Side-chain replacements in a minibinder for chloramphenicol acetyltransferase

The binder covered a surface of bacterial chloramphenicol acetyltransferase made up of an exposed strand edge, the loops around it and a neighbouring, largely hydrophobic helical patch. All structures and outcomes described here were computed from models of the interface, and none was measured.

Target sequence: MGGNHTHRMDWFSLYPFMDNIEDAYVGKGDTHIHDGAWIGMRAMIMPGVTIGEGAIIATNSVVSKDVEPYSIVGGIPAKHLKYRFEPHVIEQLLSLKIYEWSAKKFETLRPLLCQSSISLLLKAESEYTE

Starting binder, 94 residues: SDSDEFWAFMVLFFELPRELSEKELEELRREGDKIIKDIFKEYEVAIALRIPEGKSILQLLVFVRVKSVLSISLSKFVEAKVRFTEALEKVLAQ

A model of the two together, with the target as the first chain:
């Protein structure tokens, strides 16, 4: 029975508005989906794959390799298509750990998070105190 | 056009310090629905809550119907994380 971990239950498929969401789960190889990642309908993510923060998986894709943060991938097999932001912006967003922010920090820095100026956000965050 | 739209989803993860009752989960589902509909009010949305068997992790799945996920501000996801954390903390304090 130890070998059952890798059968069809390792394939991840979700349908909107269905109470059978329990059929979708992280596979035996511990598929890891980080905060802010988007997954298109009917995408399949192989066991053991890591989906980075803010990544986008196109619809109908089959993802067999780790996906970098803020990367857009698609196809069968999924391939890197582009990054959402310039590399330096991605590095800086990751350093800010925005999905770990307290409510107070979020409310204070929210206006800067909605802007395209990463340097202003970094400066404000570095000066922020709880 | 609706022909260019598709469903996409994201998963938000929340550590659980204890098991949740069915009543607590139902309360969180109702609160989560309100939170997500407010944050994503310009979109058609749905949510699901999931606790994988044997795990101390609550998963919030947020489904959004879009033409492109790139049009969705990063602040909406951070807000969802923040507000649902607050709702979870209130339920846990009961």
């Amino acid at each position: 029975m130890g070998g059952n971990h890798t059968h069809r239950m390792d394939w991840f498929s979700l349908y909107p508005f269905m109470d059978n969401i329990e059929d979708a789960y992280v596979g035996k190889g511990d598929t890891h989906i980080h905060d802010g990642a988007w997954i298109g309908m009917r995408a399949m993510i192989m066991p053991g794959v890591t989906i980075g923060e803010g990544a986008i998986i196109a619809t109908n894709s089959v993802v067999s390799k780790d996906v970098e943060p803020y990367s857009i991938v698609g196809g069968i097999p999924a391939k890197h298509l582009k990054y959402r932001f310039e590399p330096h912006v991605i590095e800086q967003l990751l350093s800010l750990k925005i999905y770990e922010w307290s409510a107070k920090k979020f409310e204070t820095l929210r206006p800067l998070l909605c802007q395209s100026s990463i340097s202003l956000l970094l400066k404000a965050e570095s000066e922020y105190t709880e | 056009s609706d022909s260019d739209e598709f469903w996409a989803f994201m998963v938000l993860f929340f550590e659980l310090p204890r098991e949740l009752s069915e009543k607590e989960l139902e309360e969180l589902r109702r609160e989560g629905d309100k939170i997500i509909k407010d944050i994503f009010k310009e979109y058609e949305v749905a949510i699901a809550l999931r606790i994988p068997e044997g795990k101390s992790i609550l998963q919030l799945l947020v489904f959004v119907r879009v033409k492109s996920v790139l049009s969705i501000s990063l602040s909406k996801f951070v807000e969802a994380k923040v507000r649902f954390t607050e709702a979870l903390e209130k339920v846990l304090a009961q």

The binder's first strand paired with the target backbone at Ile39 and Met41, several of its side chains surrounded target Trp38, and its second helix lay against target Tyr99, Phe106 and Leu113. Every replacement was made in the binder, and each design was built from and compared with the best design so far.

The first design combined I72V with E79L and underperformed in silico. Binder position 72 touched target Trp38 with either side chain. Leu79 still lay against target Phe106, but could not form the salt bridge that Glu79 had made with target Arg110, a plausible cause of the decline.

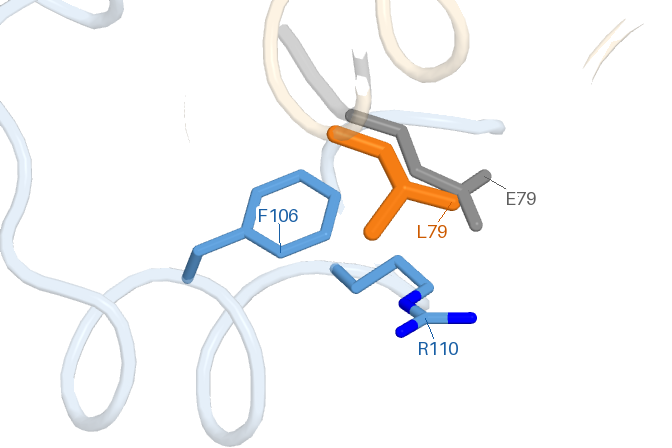
E79L beside target Phe106 and Arg110, with the old side chain gray, the new one orange and target residues blue. Throughout, dashed lines are the polar contacts of just the one model drawn; the text goes by what most predictions agree on, which may be fewer bonds.

With W7Y and A8L, the modelled interaction got weaker. Binder position 7 exchanged target Pro16 for Tyr15 and Met41, while Leu8 kept target Trp38 and added Gly40. New backbone hydrogen bonds also appeared further along the strand, so the contacts did not explain the loss.

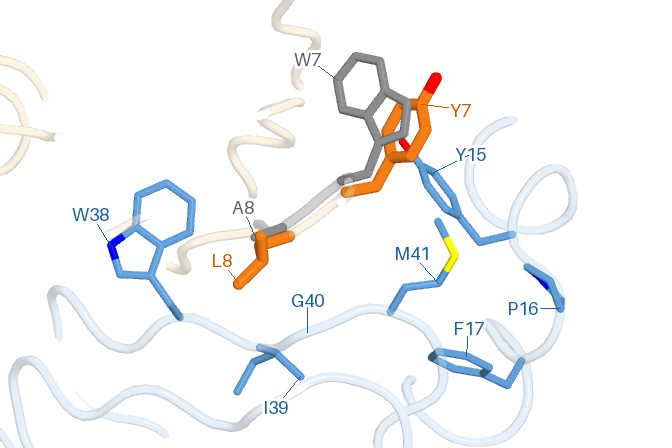
W7Y and A8L near target Tyr15, Pro16, Trp38 and Gly40.

F6E together with F9Y outperformed the start in silico, and both were kept. Glu6 hydrogen-bonded to target Thr59, where phenylalanine had only rested against it. Tyr9 held on to target Ile39 but gave up Phe12 and Leu14 as the binder shifted. A polar partner may have suited the threonine hydroxyl, although neither replacement was tested alone.

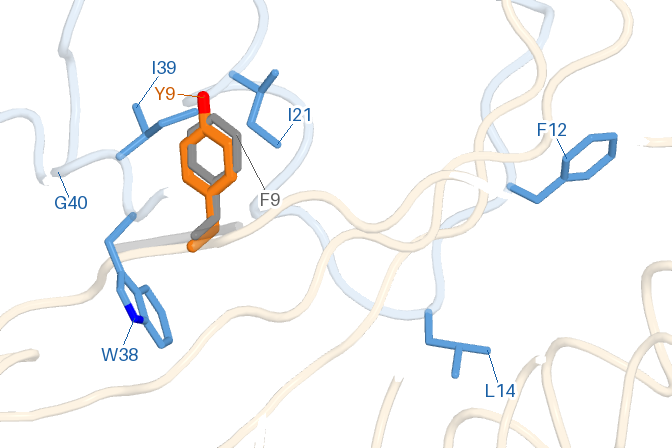
F9Y among target Phe12, Leu14 and Ile39.

Y9E was predicted to be deleterious. The binder moved, and Glu9 hydrogen-bonded to target Tyr25 while keeping the backbone bond to target Ile39. Its side chain no longer covered that isoleucine, as both phenylalanine and tyrosine had, suggesting that a ring suited this hydrophobic spot better than a charge.

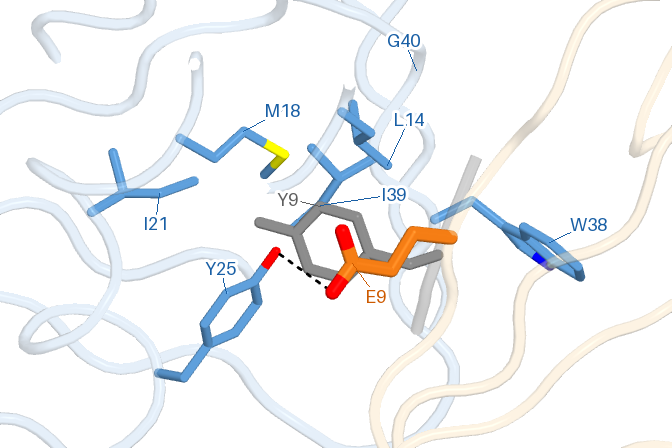
Y9E with target Tyr25 and Ile39.

Predicted binding improved with W7E and P52K, and the pair was carried forward. Trp7 had been lying against target Phe17 and Met41; Glu7 met Trp11 and Met41 and preserved the backbone bond. Lys52 grazed target Glu22, Val26 and Thr31, where proline had no lasting contact. In the shifted complex, binder Glu6 lost its hydrogen bond, but binder Val11 paired with the backbone of target Gly36 and Ala37. That longer pairing may have helped, though the credit could not be divided between the replacements.

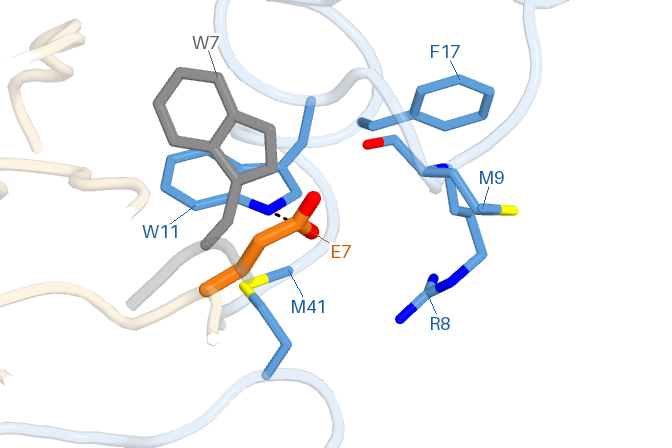
W7E near target Trp11, Phe17 and Met41.

I47L was predicted to be neutral and was not kept. Ile47 had no stable partner on the target, and leucine only brushed target Tyr15. A new salt bridge between binder Lys52 and target Asp23 brought no evident benefit.

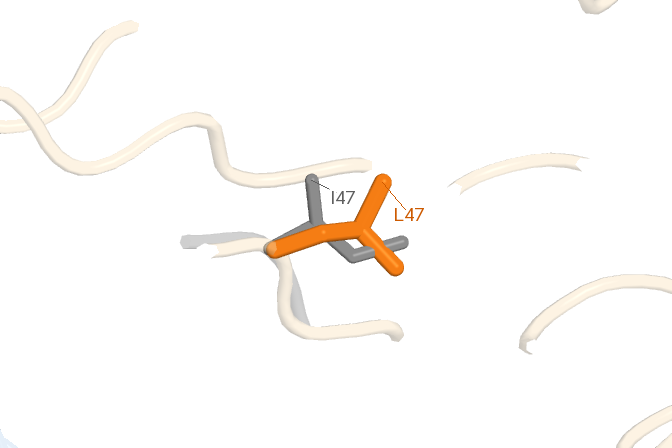
I47L, with no target residue close enough to be drawn.

The R50K design was inferior by the score. Like arginine, lysine lay against target Glu22 and formed a salt bridge with it. Elsewhere, binder Phe13 took over from Val11 in touching target Ile33, but these small changes offered no clear explanation.

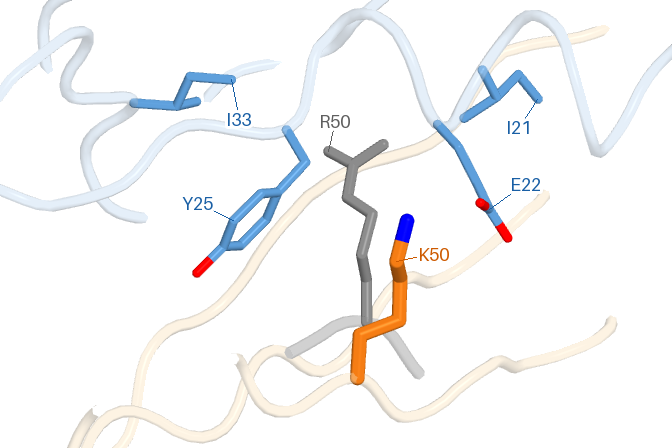
R50K with target Glu22 and Ile33.

Combining R50E with L74V left predicted binding unchanged, and neither was retained. Binder position 50 lost its salt bridge to target Glu22, and position 74 moved from target Leu93 to Phe85 as the binder shifted. The bridge therefore looked dispensable, unless the valine or the movement compensated for it.

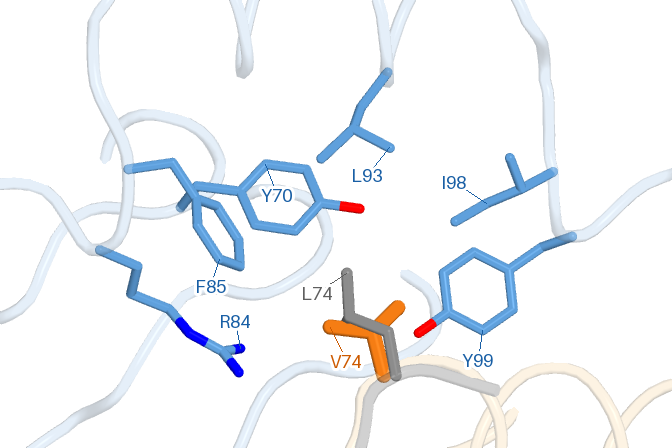
L74V near target Phe85 and Leu93.

V11I made no appreciable difference in silico, so valine stayed. Val11 had touched target Ile33 and paired with Gly36 and Ala37, whereas the larger isoleucine only skimmed target Ile33 and Ile39. New contacts in the rearranged complex, including binder Phe40 against target Trp38, may have offset the lost pairing.

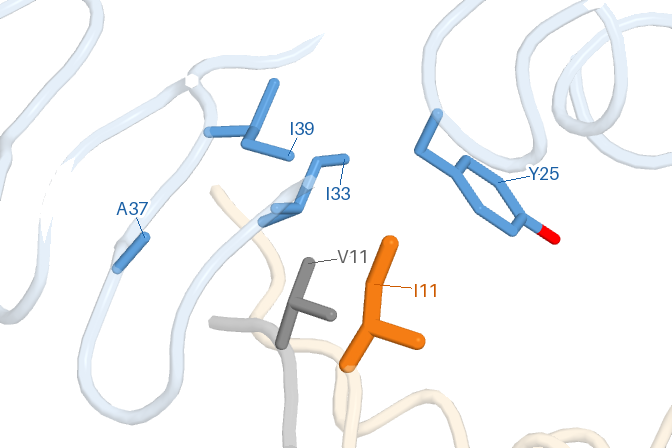
V11I beside target Ile33, Ala37 and Ile39.

F63I reduced predicted binding. From the binder's third strand, Phe63 had reached target Trp11, Phe12 and Met18, and isoleucine lost the Phe12 contact. The broad ring probably filled this hydrophobic patch better than a shorter, branched side chain.

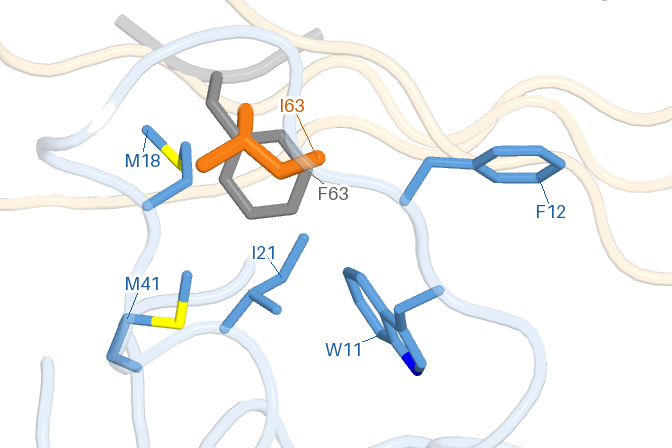
F63I among target Trp11, Phe12 and Met18.

With A8E, the modelled interaction was about as strong as before, and alanine was retained. Both side chains touched target Trp38. Binder Glu6 regained its hydrogen bond to target Thr59 while binder Glu7 lost its backbone bond to target Met41, possibly an even trade.

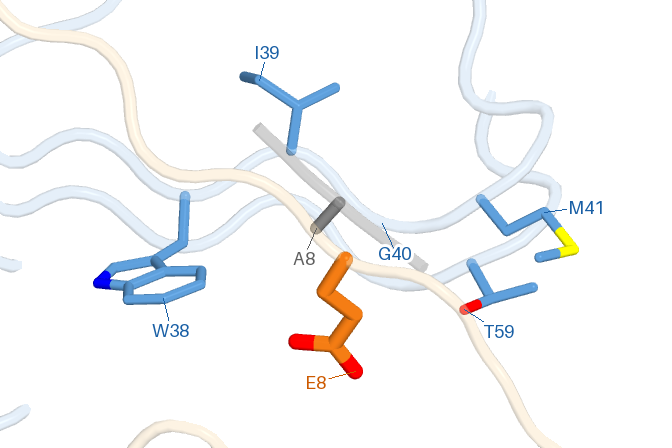
A8E with target Trp38, Met41 and Thr59.

E7Q was level with the best design so far by the score and was set aside. Glutamine touched target Leu14 in place of Trp11 and Met41, but the backbone bond to Met41 survived. The negative charge at binder position 7 thus seemed unnecessary.

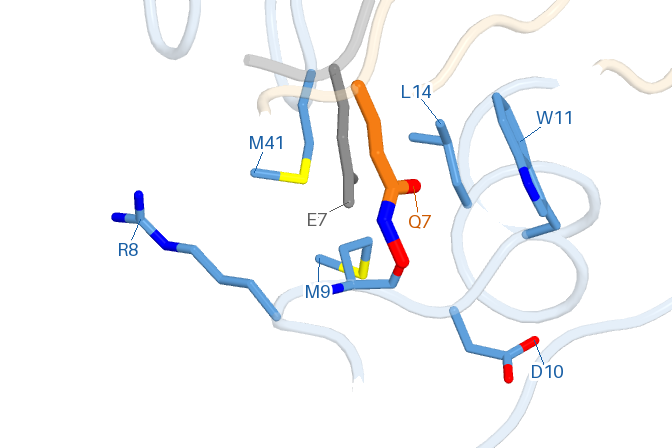
E7Q near target Trp11, Leu14 and Met41.

The pair R29V and A46S was predicted to be neutral and went no further. In the binder's first helix, Arg29 had scarcely reached target Tyr15, while Val29 settled against target Phe12. Binder position 46 had no consistent contact in either form, and binder Phe63 lost target Trp11, perhaps cancelling any gain.

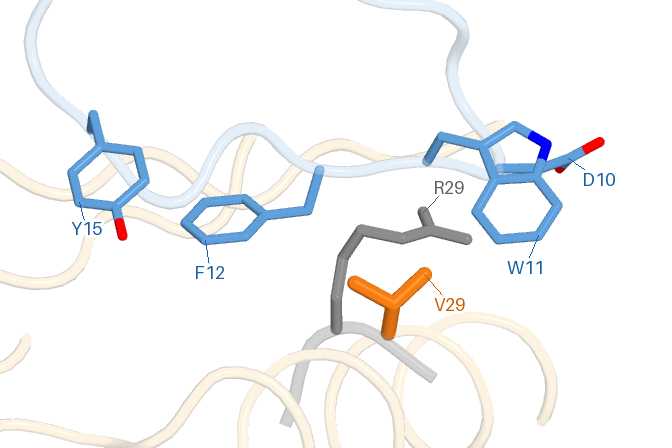
R29V beside target Phe12 and Tyr15.

A8V with F77Y performed about the same in silico, and neither was adopted. Val8 stayed on target Trp38. Tyr77 left that ring, kept target Tyr99, and reached Gly36 and Asp35, hydrogen-bonding to the latter. The new polar contact may have been balanced by losses, including the backbone bond from binder Val11 to target Gly36.

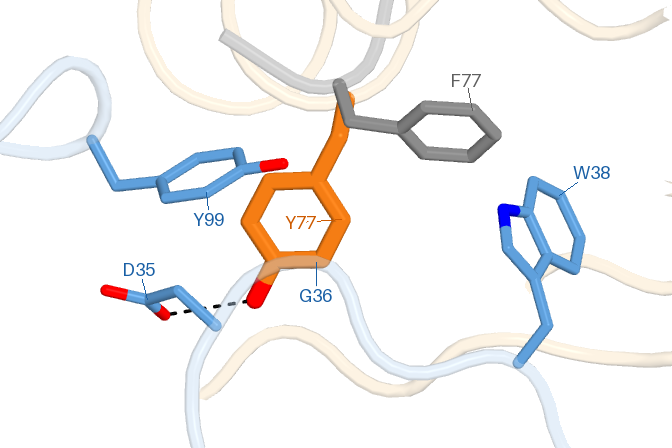
F77Y with target Asp35, Gly36, Trp38 and Tyr99.

I72V on its own left predicted binding unchanged, and isoleucine remained. Either side chain in this binder loop reached target Trp38. This pointed to E79L as the likely liability in the first design, although other positions had changed since then.

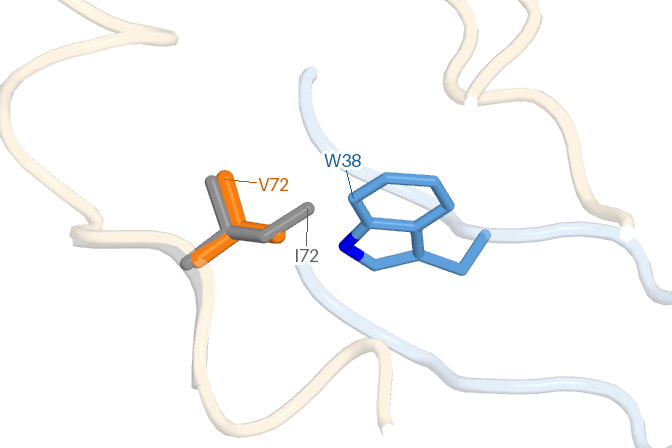
I72V against target Trp38.

F13N was predicted to be beneficial and was kept. Phe13, in the binder's first strand, had bonded to target Asp35 through its backbone alone. Asn13 preserved that bond and added side-chain hydrogen bonds to target Asp35 and the backbone of Ile33, so a small amide apparently matched these polar groups better than a phenyl ring. Binder Lys52 also gained a bond to the backbone of target Thr31.

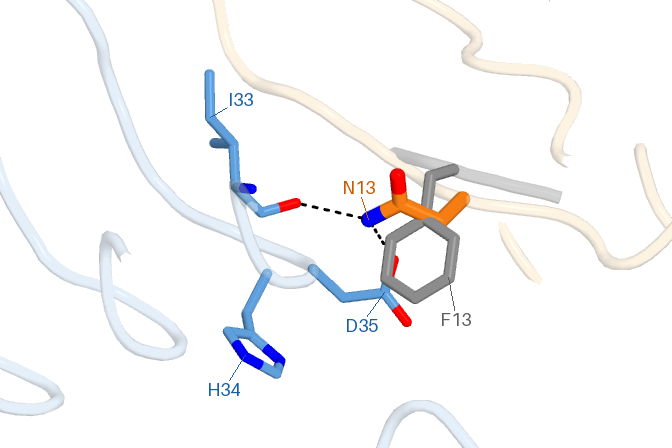
F13N beside target Ile33, His34 and Asp35.

R29K and I51K together neither strengthened nor weakened the modelled interaction, and were not kept. Neither binder position engaged the target consistently before or after, which probably explained the indifference.

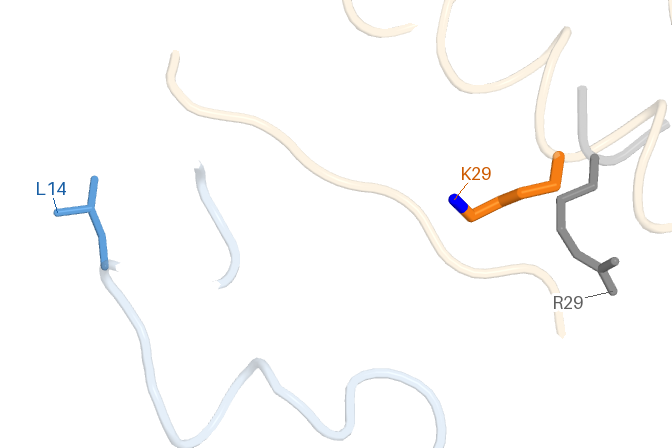
R29K with target Leu14.

The best design overall carried F6E, W7E, F9Y, F13N and P52K. It far outperformed the start in silico, and its interface was predicted with confidence.

Final binder: SDSDEEEAYMVLNFELPRELSEKELEELRREGDKIIKDIFKEYEVAIALRIKEGKSILQLLVFVRVKSVLSISLSKFVEAKVRFTEALEKVLAQ

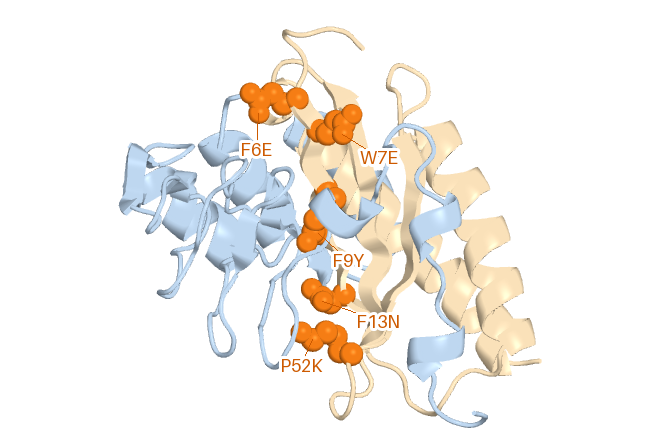
The final complex, with the target pale blue, the binder pale orange and side chains that differ from the start as orange spheres.

The predictions favored a binder whose first strand paired with the target backbone from Gly36 to Met41, through binder positions 7, 9 and 11. Hydrophobic side chains flanked that pairing: binder Ala8, Met10, Val64, Val69, Ile72 and Phe77 enclosed target Trp38, while binder Leu74, Val78 and Val82 covered the helical patch. Aromatic rings were preferred at binder position 9, against target Ile39, and at position 63, near target Trp11.

Around that core, the models favored polar partners. The clearest case was binder Asn13 at target Ile33 and Asp35. Binder Glu6, which bonded to target Thr59, and Lys52, which bonded to target Thr31, were supported only as members of paired replacements, and position 7 accepted glutamate or glutamine. The changes to avoid in the binder were glutamate at 9, isoleucine at 63, lysine for Arg50, the combination of W7Y and A8L, and probably any loss of the salt bridge from Glu79 to target Arg110. Replacements at the peripheral binder positions 29, 46, 47 and 51 brought no predicted gain.